# Substitutions in a minibinder against a Blautia DUF551 protein

The target is a DUF551 domain-containing protein from Blautia, possibly one domain of it: MRLIDADAFKEQVAGIAIKENLPADKCNALCELIEMQPTAGSWHKVADGDLPKGPYRSKRKFYCKERDHGYRILLYDDKGFYYYSCSLDIGIDNEQISAWMELPEYEEEKNG

The starting binder has 78 residues: GFSFSEENLPIVKKLLSEMKYLMDYLPKDDKKIAKRTIEMIENGDDKEEIIKYAKKNIKESERKTDSFIALVEKILSQ

Here is the predicted structure of the unmutated complex.
């Protein structure tokens, strides 16, 4: 999946429309199509049965809103949400997580 | 009874904090057992009695209750 900045894309469409002398109604139709696209990175609600799906890897991290607490980064496997502490995988009931978003992986740039 | 060495106090404190955190997520009956288990640990009661009490009285095998038992075993191994 690739993410785009919808506001920046609409600005580029407008710029091309001016440069190529495109009619305003066609430019507006393109911008409306962009607005119709769903927003990426929305919360997944656990109450809806929307849980992370495999493959399960320790590098996959999830930004979670806990029902009774604040926010936490958790892992997920076939047993549910968990975190690593004191050399243990410590499980949290899925019902204690209101919503989650999967965090992207980041790789450091090589410095020469 | 038993006591923890001063060298191990930092890891013991962290383990206790994890146990207390996890206890907040347990159902009322299991929370009562977890609270008593933590009290037995803090009092320095007999290690075998502590493990026996926790394992006997926390009957449902769920990830959170298994995690609590693992924390008990870990702290008593310090």
């Amino acid at each position: 999946m690739r993410l785009i900045d919808a506001d920046a894309f609409k600005e580029q469409v407008a710029g091309i429309a001016i440069k190529e002398n495109l009619p305003a109604d066609k430019c507006n139709a393109l911008c409306e199509l962009i607005e119709m696209q769903p927003t990426a990175g929305s919360w997944h609600k656990v109450a809806d049965g929307d849980l992370p799906k495999g493959p399960y890897r320790s590098k996959r991290k999830f930004y979670c809103k806990e029902r009774d607490h604040g926010y936490r980064i958790l892992l997920y496997d076939d047993k549910g949400f968990y975190y690593y502490s004191c050399s243990l995988d410590i499980g949290i009931d899925n019902e204690q997580i209101s919503a989650w978003m999967e965090l992207p992986e980041y790789e450091e740039e090589k410095n020469g | 009874g038993f006591s923890f060495s001063e060298e191990n106090l930092p890891i013991v404190k962290k383990l206790l904090s994890e146990m207390k955190y996890l206890m907040d997520y347990l159902p009322k009956d299991d929370k009562k057992i977890a609270k008593r288990t933590i009290e037995m640990i803090e009092n320095g009661d007999d290690k075998e009695e502590i493990i026996k009490y926790a394992k006997k009285n926390i009957k449902e095998s769920e990830r959170k209750t298994d995690s609590f038992i693992a924390l008990v075993e870990k702290i008593l191994s310090q």

The site is mostly strands and loops. Target residues Y83, L88, I90 and I92 offer hydrophobic surface, with the acidic E66, D77 and D93 around them. The binder meets this surface chiefly with helices 1 and 4. All structures and outcomes here are predictions, with no binding measurements behind them. Each trial modifies the template, the best design so far, and is judged against it.

## 1. S67F and K74Y

Together, these helix 4 substitutions are predicted to be severely damaging. Binder S67 lies against target I90 and hydrogen-bonds to the G91 backbone, while binder K74 only grazes the surface. The variant cannot be placed reliably. Phenylalanine may not fit the serine's space, but either ring could be responsible.

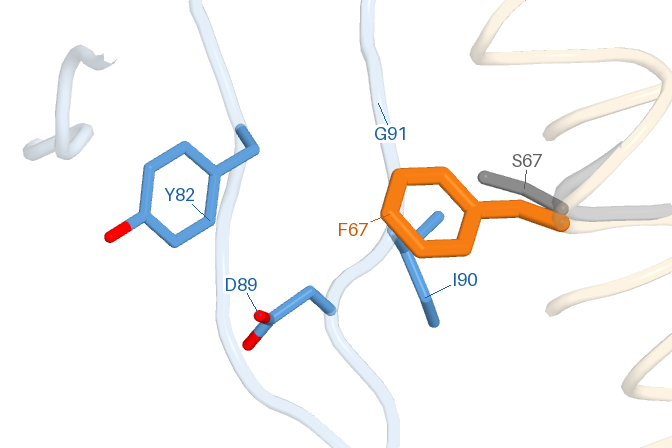
S67F, overlaid on the earlier pose near target D89, I90 and G91, with the old side chain gray, the new one orange and target residues blue. Dashes in these pictures mark polar contacts in a single prediction; the description keeps to bonds found in a majority of the models.

## 2. R63K and L71A

This helix 4 pair is predicted to be tolerated, leaving the template unchanged. Lysine keeps the salt bridge to target D77 and trades Y82 packing for backbone hydrogen bonds along K79–F81. Alanine gives up most of leucine's contact with target L88 and I90. Gains and losses may cancel.

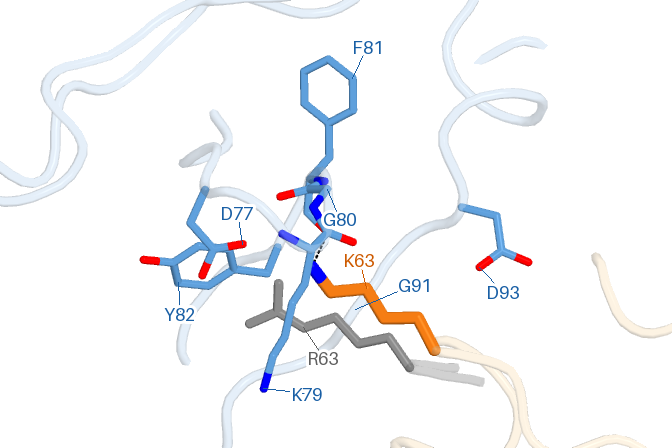
R63K beside target D77, K79, F81 and Y82.

## 3. L22V

Shortening this helix 1 residue is predicted to be advantageous, and V22 enters the template. Leucine rests on target I90, whereas valine only brushes I90 and Y83. The contacts don't explain the gain, though a smaller side chain might let the helix seat better.

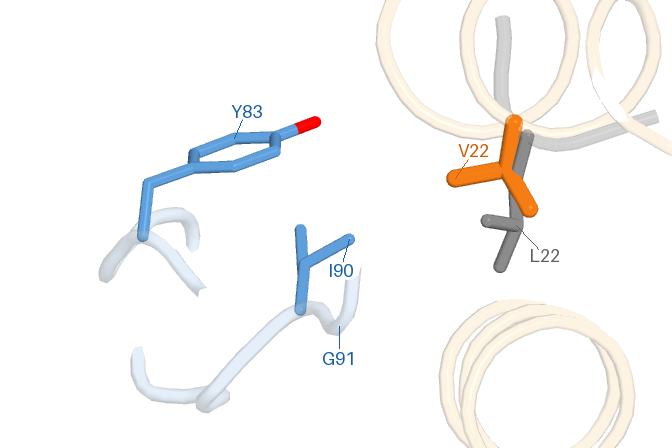
L22V near target Y83 and I90.

## 4. E18D and Y25R

These helix 1 substitutions are predicted to be advantageous, and both are carried forward. Aspartate keeps the hydrogen bonds to target Y83 and S85 with less packing. Arginine turns tyrosine's hydrogen bond with target E66 into a salt bridge, still lying against H69 and Q96. Binder S67 also gains a hydrogen bond to the target's D89 backbone. Charge pairing plausibly helps, but neither substitution is tested alone.

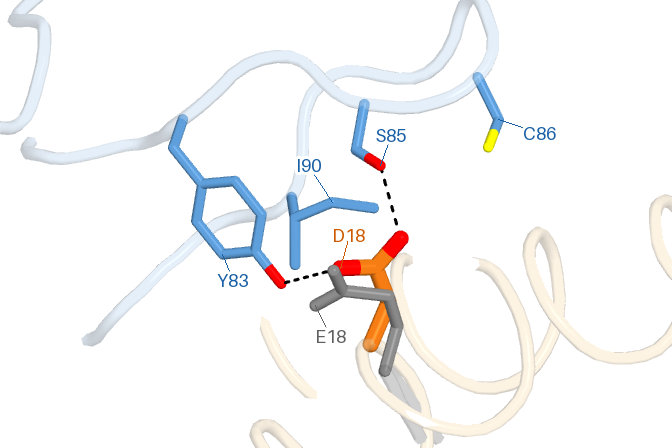
E18D beside target Y83, S85 and I90.

## 5. V22Q and K64R

The combination is predicted to be strongly damaging. In helix 4, arginine preserves lysine's salt bridge to target D93. Glutamine reaches target I90 and the G91 backbone, while binder S67 loses its bond to target D89. Burying a longer, polar side chain at 22 may cost more than its contacts repay.

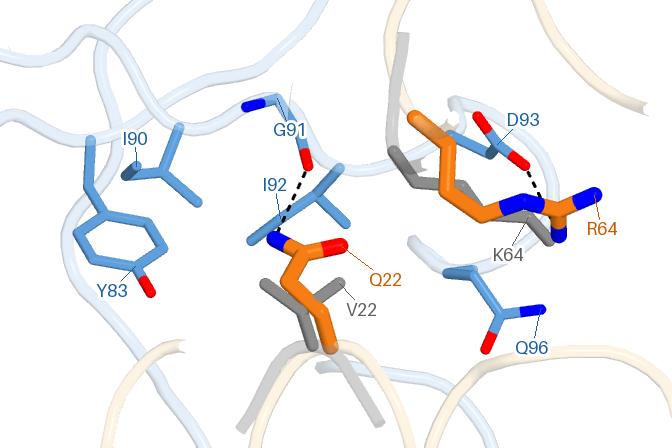
V22Q and K64R near target I90, G91 and D93.

## 6. R25K and K64F

This pair is predicted to be damaging. K25 pairs with target E66 and D68 but loses arginine's packing on H69 and Q96. F64 spreads over target I92, D93 and Q96, forfeiting the D93 salt bridge. Putting a nonpolar ring beside a carboxylate could contribute, as could the lost packing.

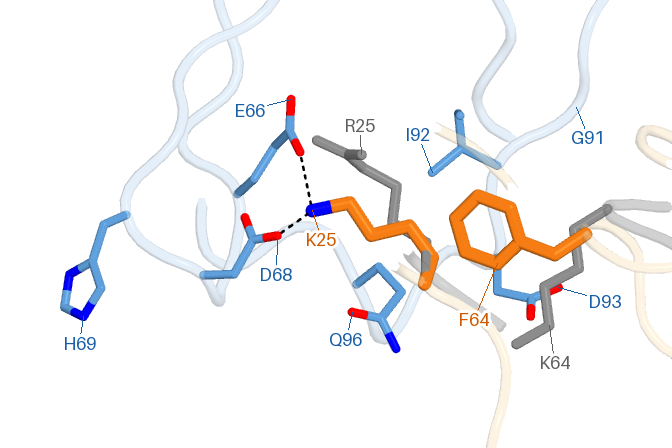
R25K and K64F with target E66, D68, H69, D93 and Q96.

## 7. D18Q and E62V

Here the result is predicted to be severely damaging. Valine, in the loop before helix 4, removes a negative charge near target D93 but makes no lasting contact. Glutamine keeps the hydrogen bond to target Y83 and loses the one to S85. A short carboxylate may suit those hydroxyls better, though valine could also disturb the loop.

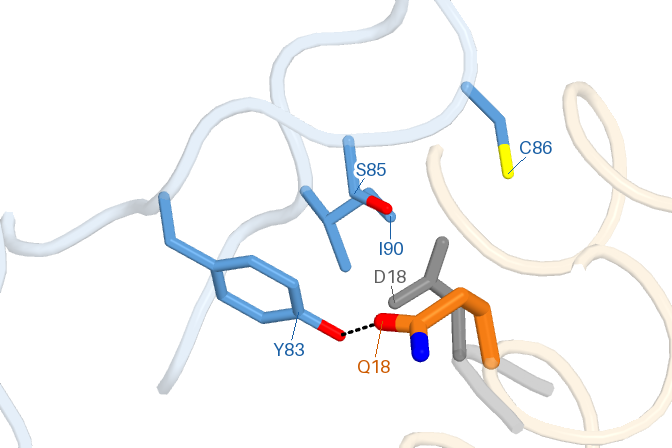
D18Q beside target Y83, S85 and I90.

## 8. I11P and R63H

Combined, these are predicted to be damaging. Proline drops isoleucine's contact with target C86 and may distort helix 1, since it cannot donate a backbone hydrogen bond. Histidine bonds to the target backbone at K79 and F81 but loses the D77 salt bridge. Either could explain the decline.

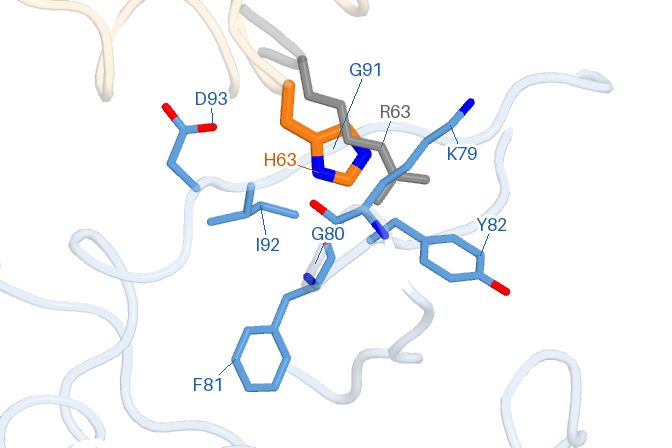
R63H near target K79, G80, F81 and G91.

## 9. D18N and Y21T

Changing both helix 1 positions is predicted to be strongly damaging. Asparagine retains the hydrogen bonds to target Y83 and S85. Binder Y21 bonds to target E66 and packs against R72, Y83 and I92, whereas threonine scarcely reaches Y83. Losing the ring looks like the larger cost.

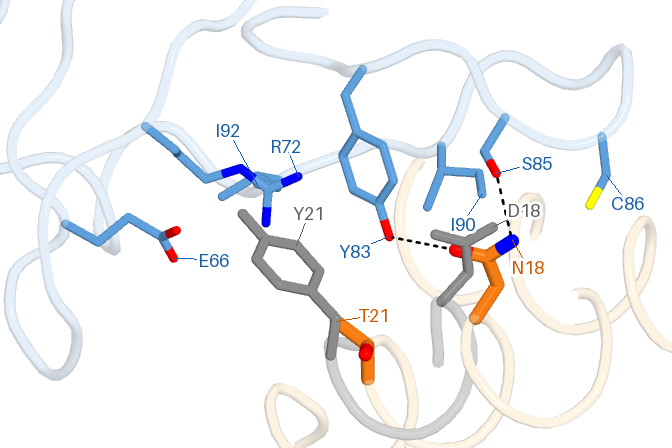
D18N and Y21T with target E66, R72, Y83, S85 and I92.

## 10. R25Y and L71V

Restoring tyrosine at 25 while shortening 71 is predicted to be damaging. Valine still touches target L88 and I90. Tyrosine hydrogen-bonds to target E66 and H69 and adds I92 packing, but cannot form a salt bridge. This fits a preference for arginine, without clearing valine.

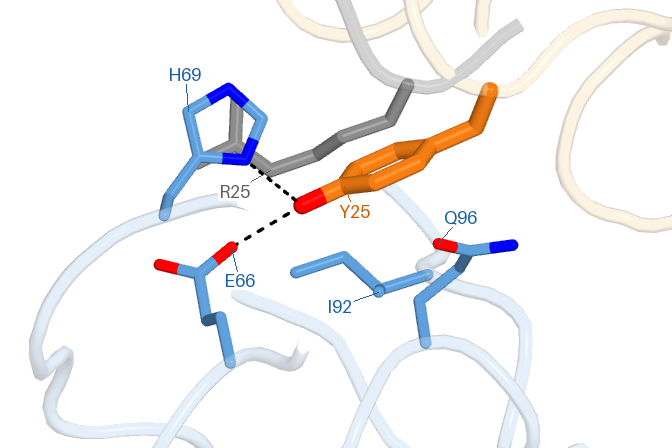
R25Y beside target E66, H69, I92 and Q96.

## 11. Y21E and K74W

These substitutions are predicted to be severely damaging, and no dependable binding arrangement emerges. Glutamate removes the ring at 21 and would bring negative charge toward target E66. Tryptophan adds bulk where lysine rests on target L88. Their effects cannot be separated.

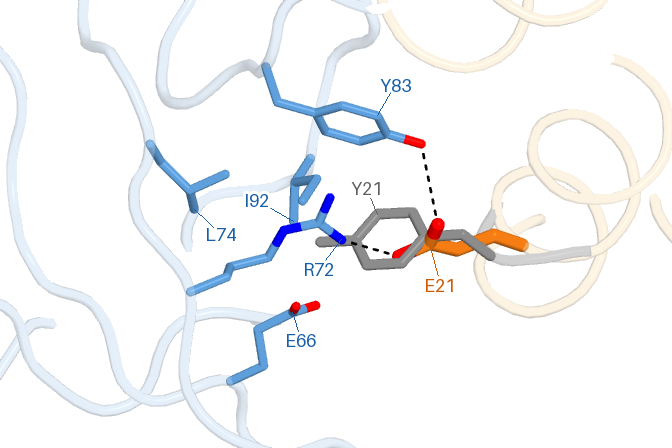
Y21E near target E66, R72, Y83 and I92.

## 12. Y21T and R63K

This pairing is predicted to be strongly damaging. Its placement is too uncertain to say what replaces Y21's packing or R63's bridge to target D77. Since R63K was tolerated in trial 2, albeit in another background, suspicion falls on Y21T.

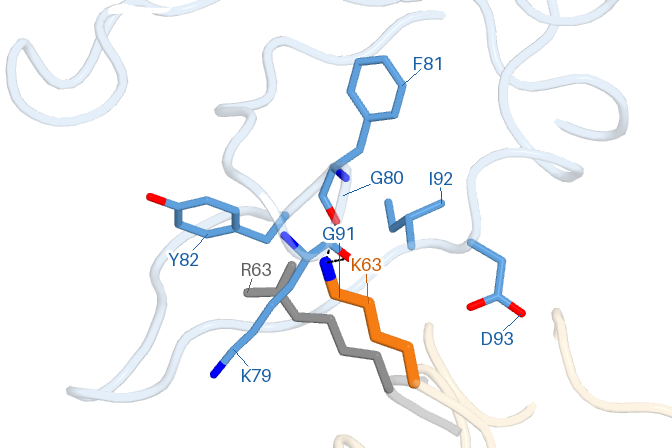
R63K near target K79, F81, Y82 and G91.

## 13. D30N

Removing this helix 2 charge is predicted to be tolerated, with no clear gain, so the template keeps D30. Neither side chain contacts the target consistently, which probably explains the indifference.

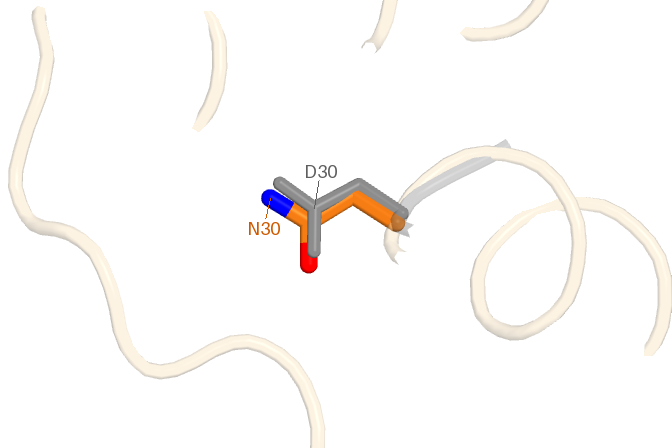
D30N, with no target residue close enough to draw.

## 14. Y21H and R25A

The two together are predicted to be severely damaging. Histidine keeps the hydrogen bond to target E66 and contact with I92, but leaves R72 and Y83. Alanine touches only target Q96 and loses the E66 salt bridge. Keeping a hydrogen bond apparently cannot offset the lost packing and charge.

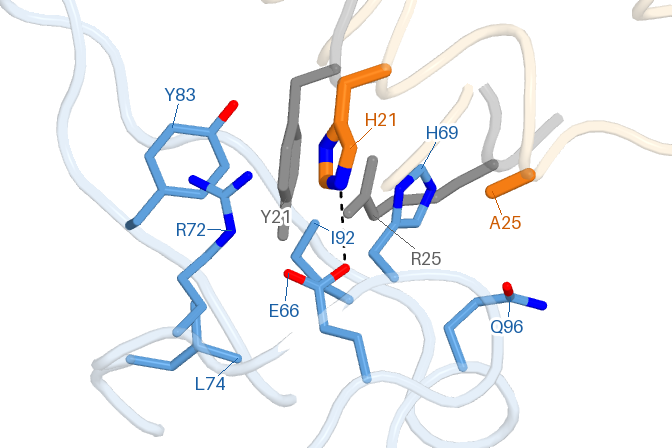
Y21H and R25A with target E66, H69, R72, Y83 and Q96.

## 15. D18N and A70Q

Introducing these amides is predicted to be damaging. N18 still bonds to target Y83 and S85, and Q70, in helix 4, touches target L88 as alanine does. The contacts offer no clear explanation. The milder decline than in trial 9 again points to Y21T there.

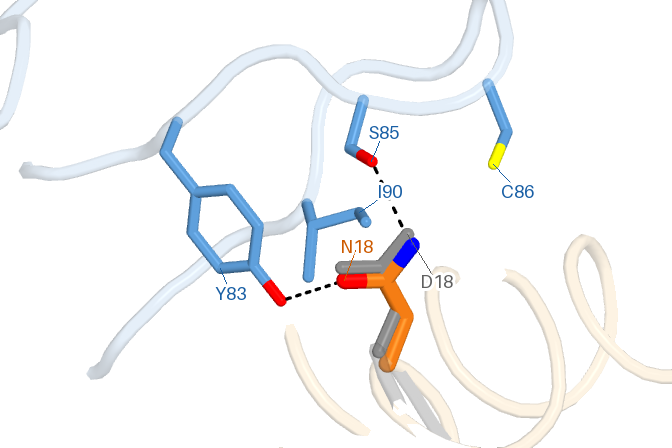
D18N beside target Y83, S85 and I90.

## 16. E62S and K64Q

This pair is predicted to be advantageous, and both join the template. Serine replaces a like-charge approach to target D93 with a hydrogen bond. Glutamine gives up the D93 salt bridge but bonds to that residue's backbone. Neutral polar groups seem to suit this spot, though the credit cannot be divided.

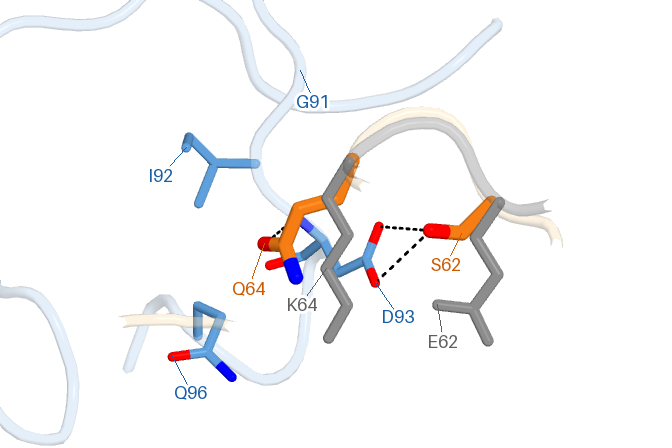
E62S and K64Q near target I92, D93 and Q96.

## The resulting design

The best design carries E18D, L22V, Y25R, E62S and K64Q. It is predicted to be far better than the start, with a confidently modelled interface.

Its sequence is: GFSFSEENLPIVKKLLSDMKYVMDRLPKDDKKIAKRTIEMIENGDDKEEIIKYAKKNIKESSRQTDSFIALVEKILSQ

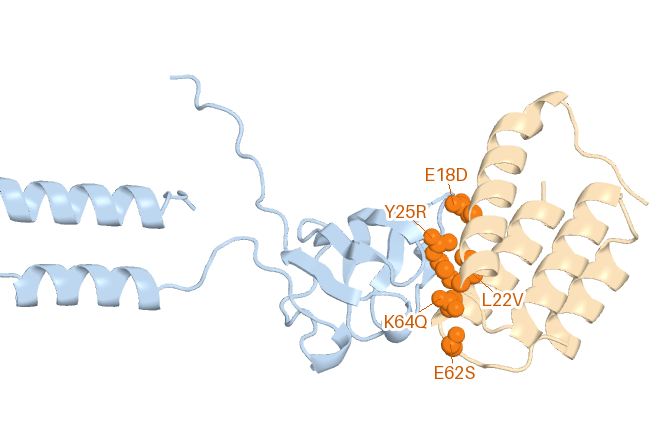
The final complex, target pale blue and binder pale orange, with side chains that differ from the start as orange spheres.

## What this target wants

Most substitutions come in pairs, so individual preferences are inferences. On binder helix 1, the predictions favor tyrosine at 21, covering target R72, Y83 and I92 while bonding to E66. They also favor aspartate at 18 for the target's Y83 and S85 hydroxyls, compact valine at 22, and arginine at 25 opposite target E66.

Around helix 4, they favor neutral polar residues at 62 and 64 beside target D93, a positive charge at 63 for target D77, and serine at 67 against the target backbone. Binder A70 and L71 cover target L88, although 71 appears less demanding.

The predictions argue against replacing Y21, lengthening 22, placing an acid beside target D93, or putting proline in helix 1. Aromatic residues at 67 and 74 also appear only in designs predicted to fare much worse.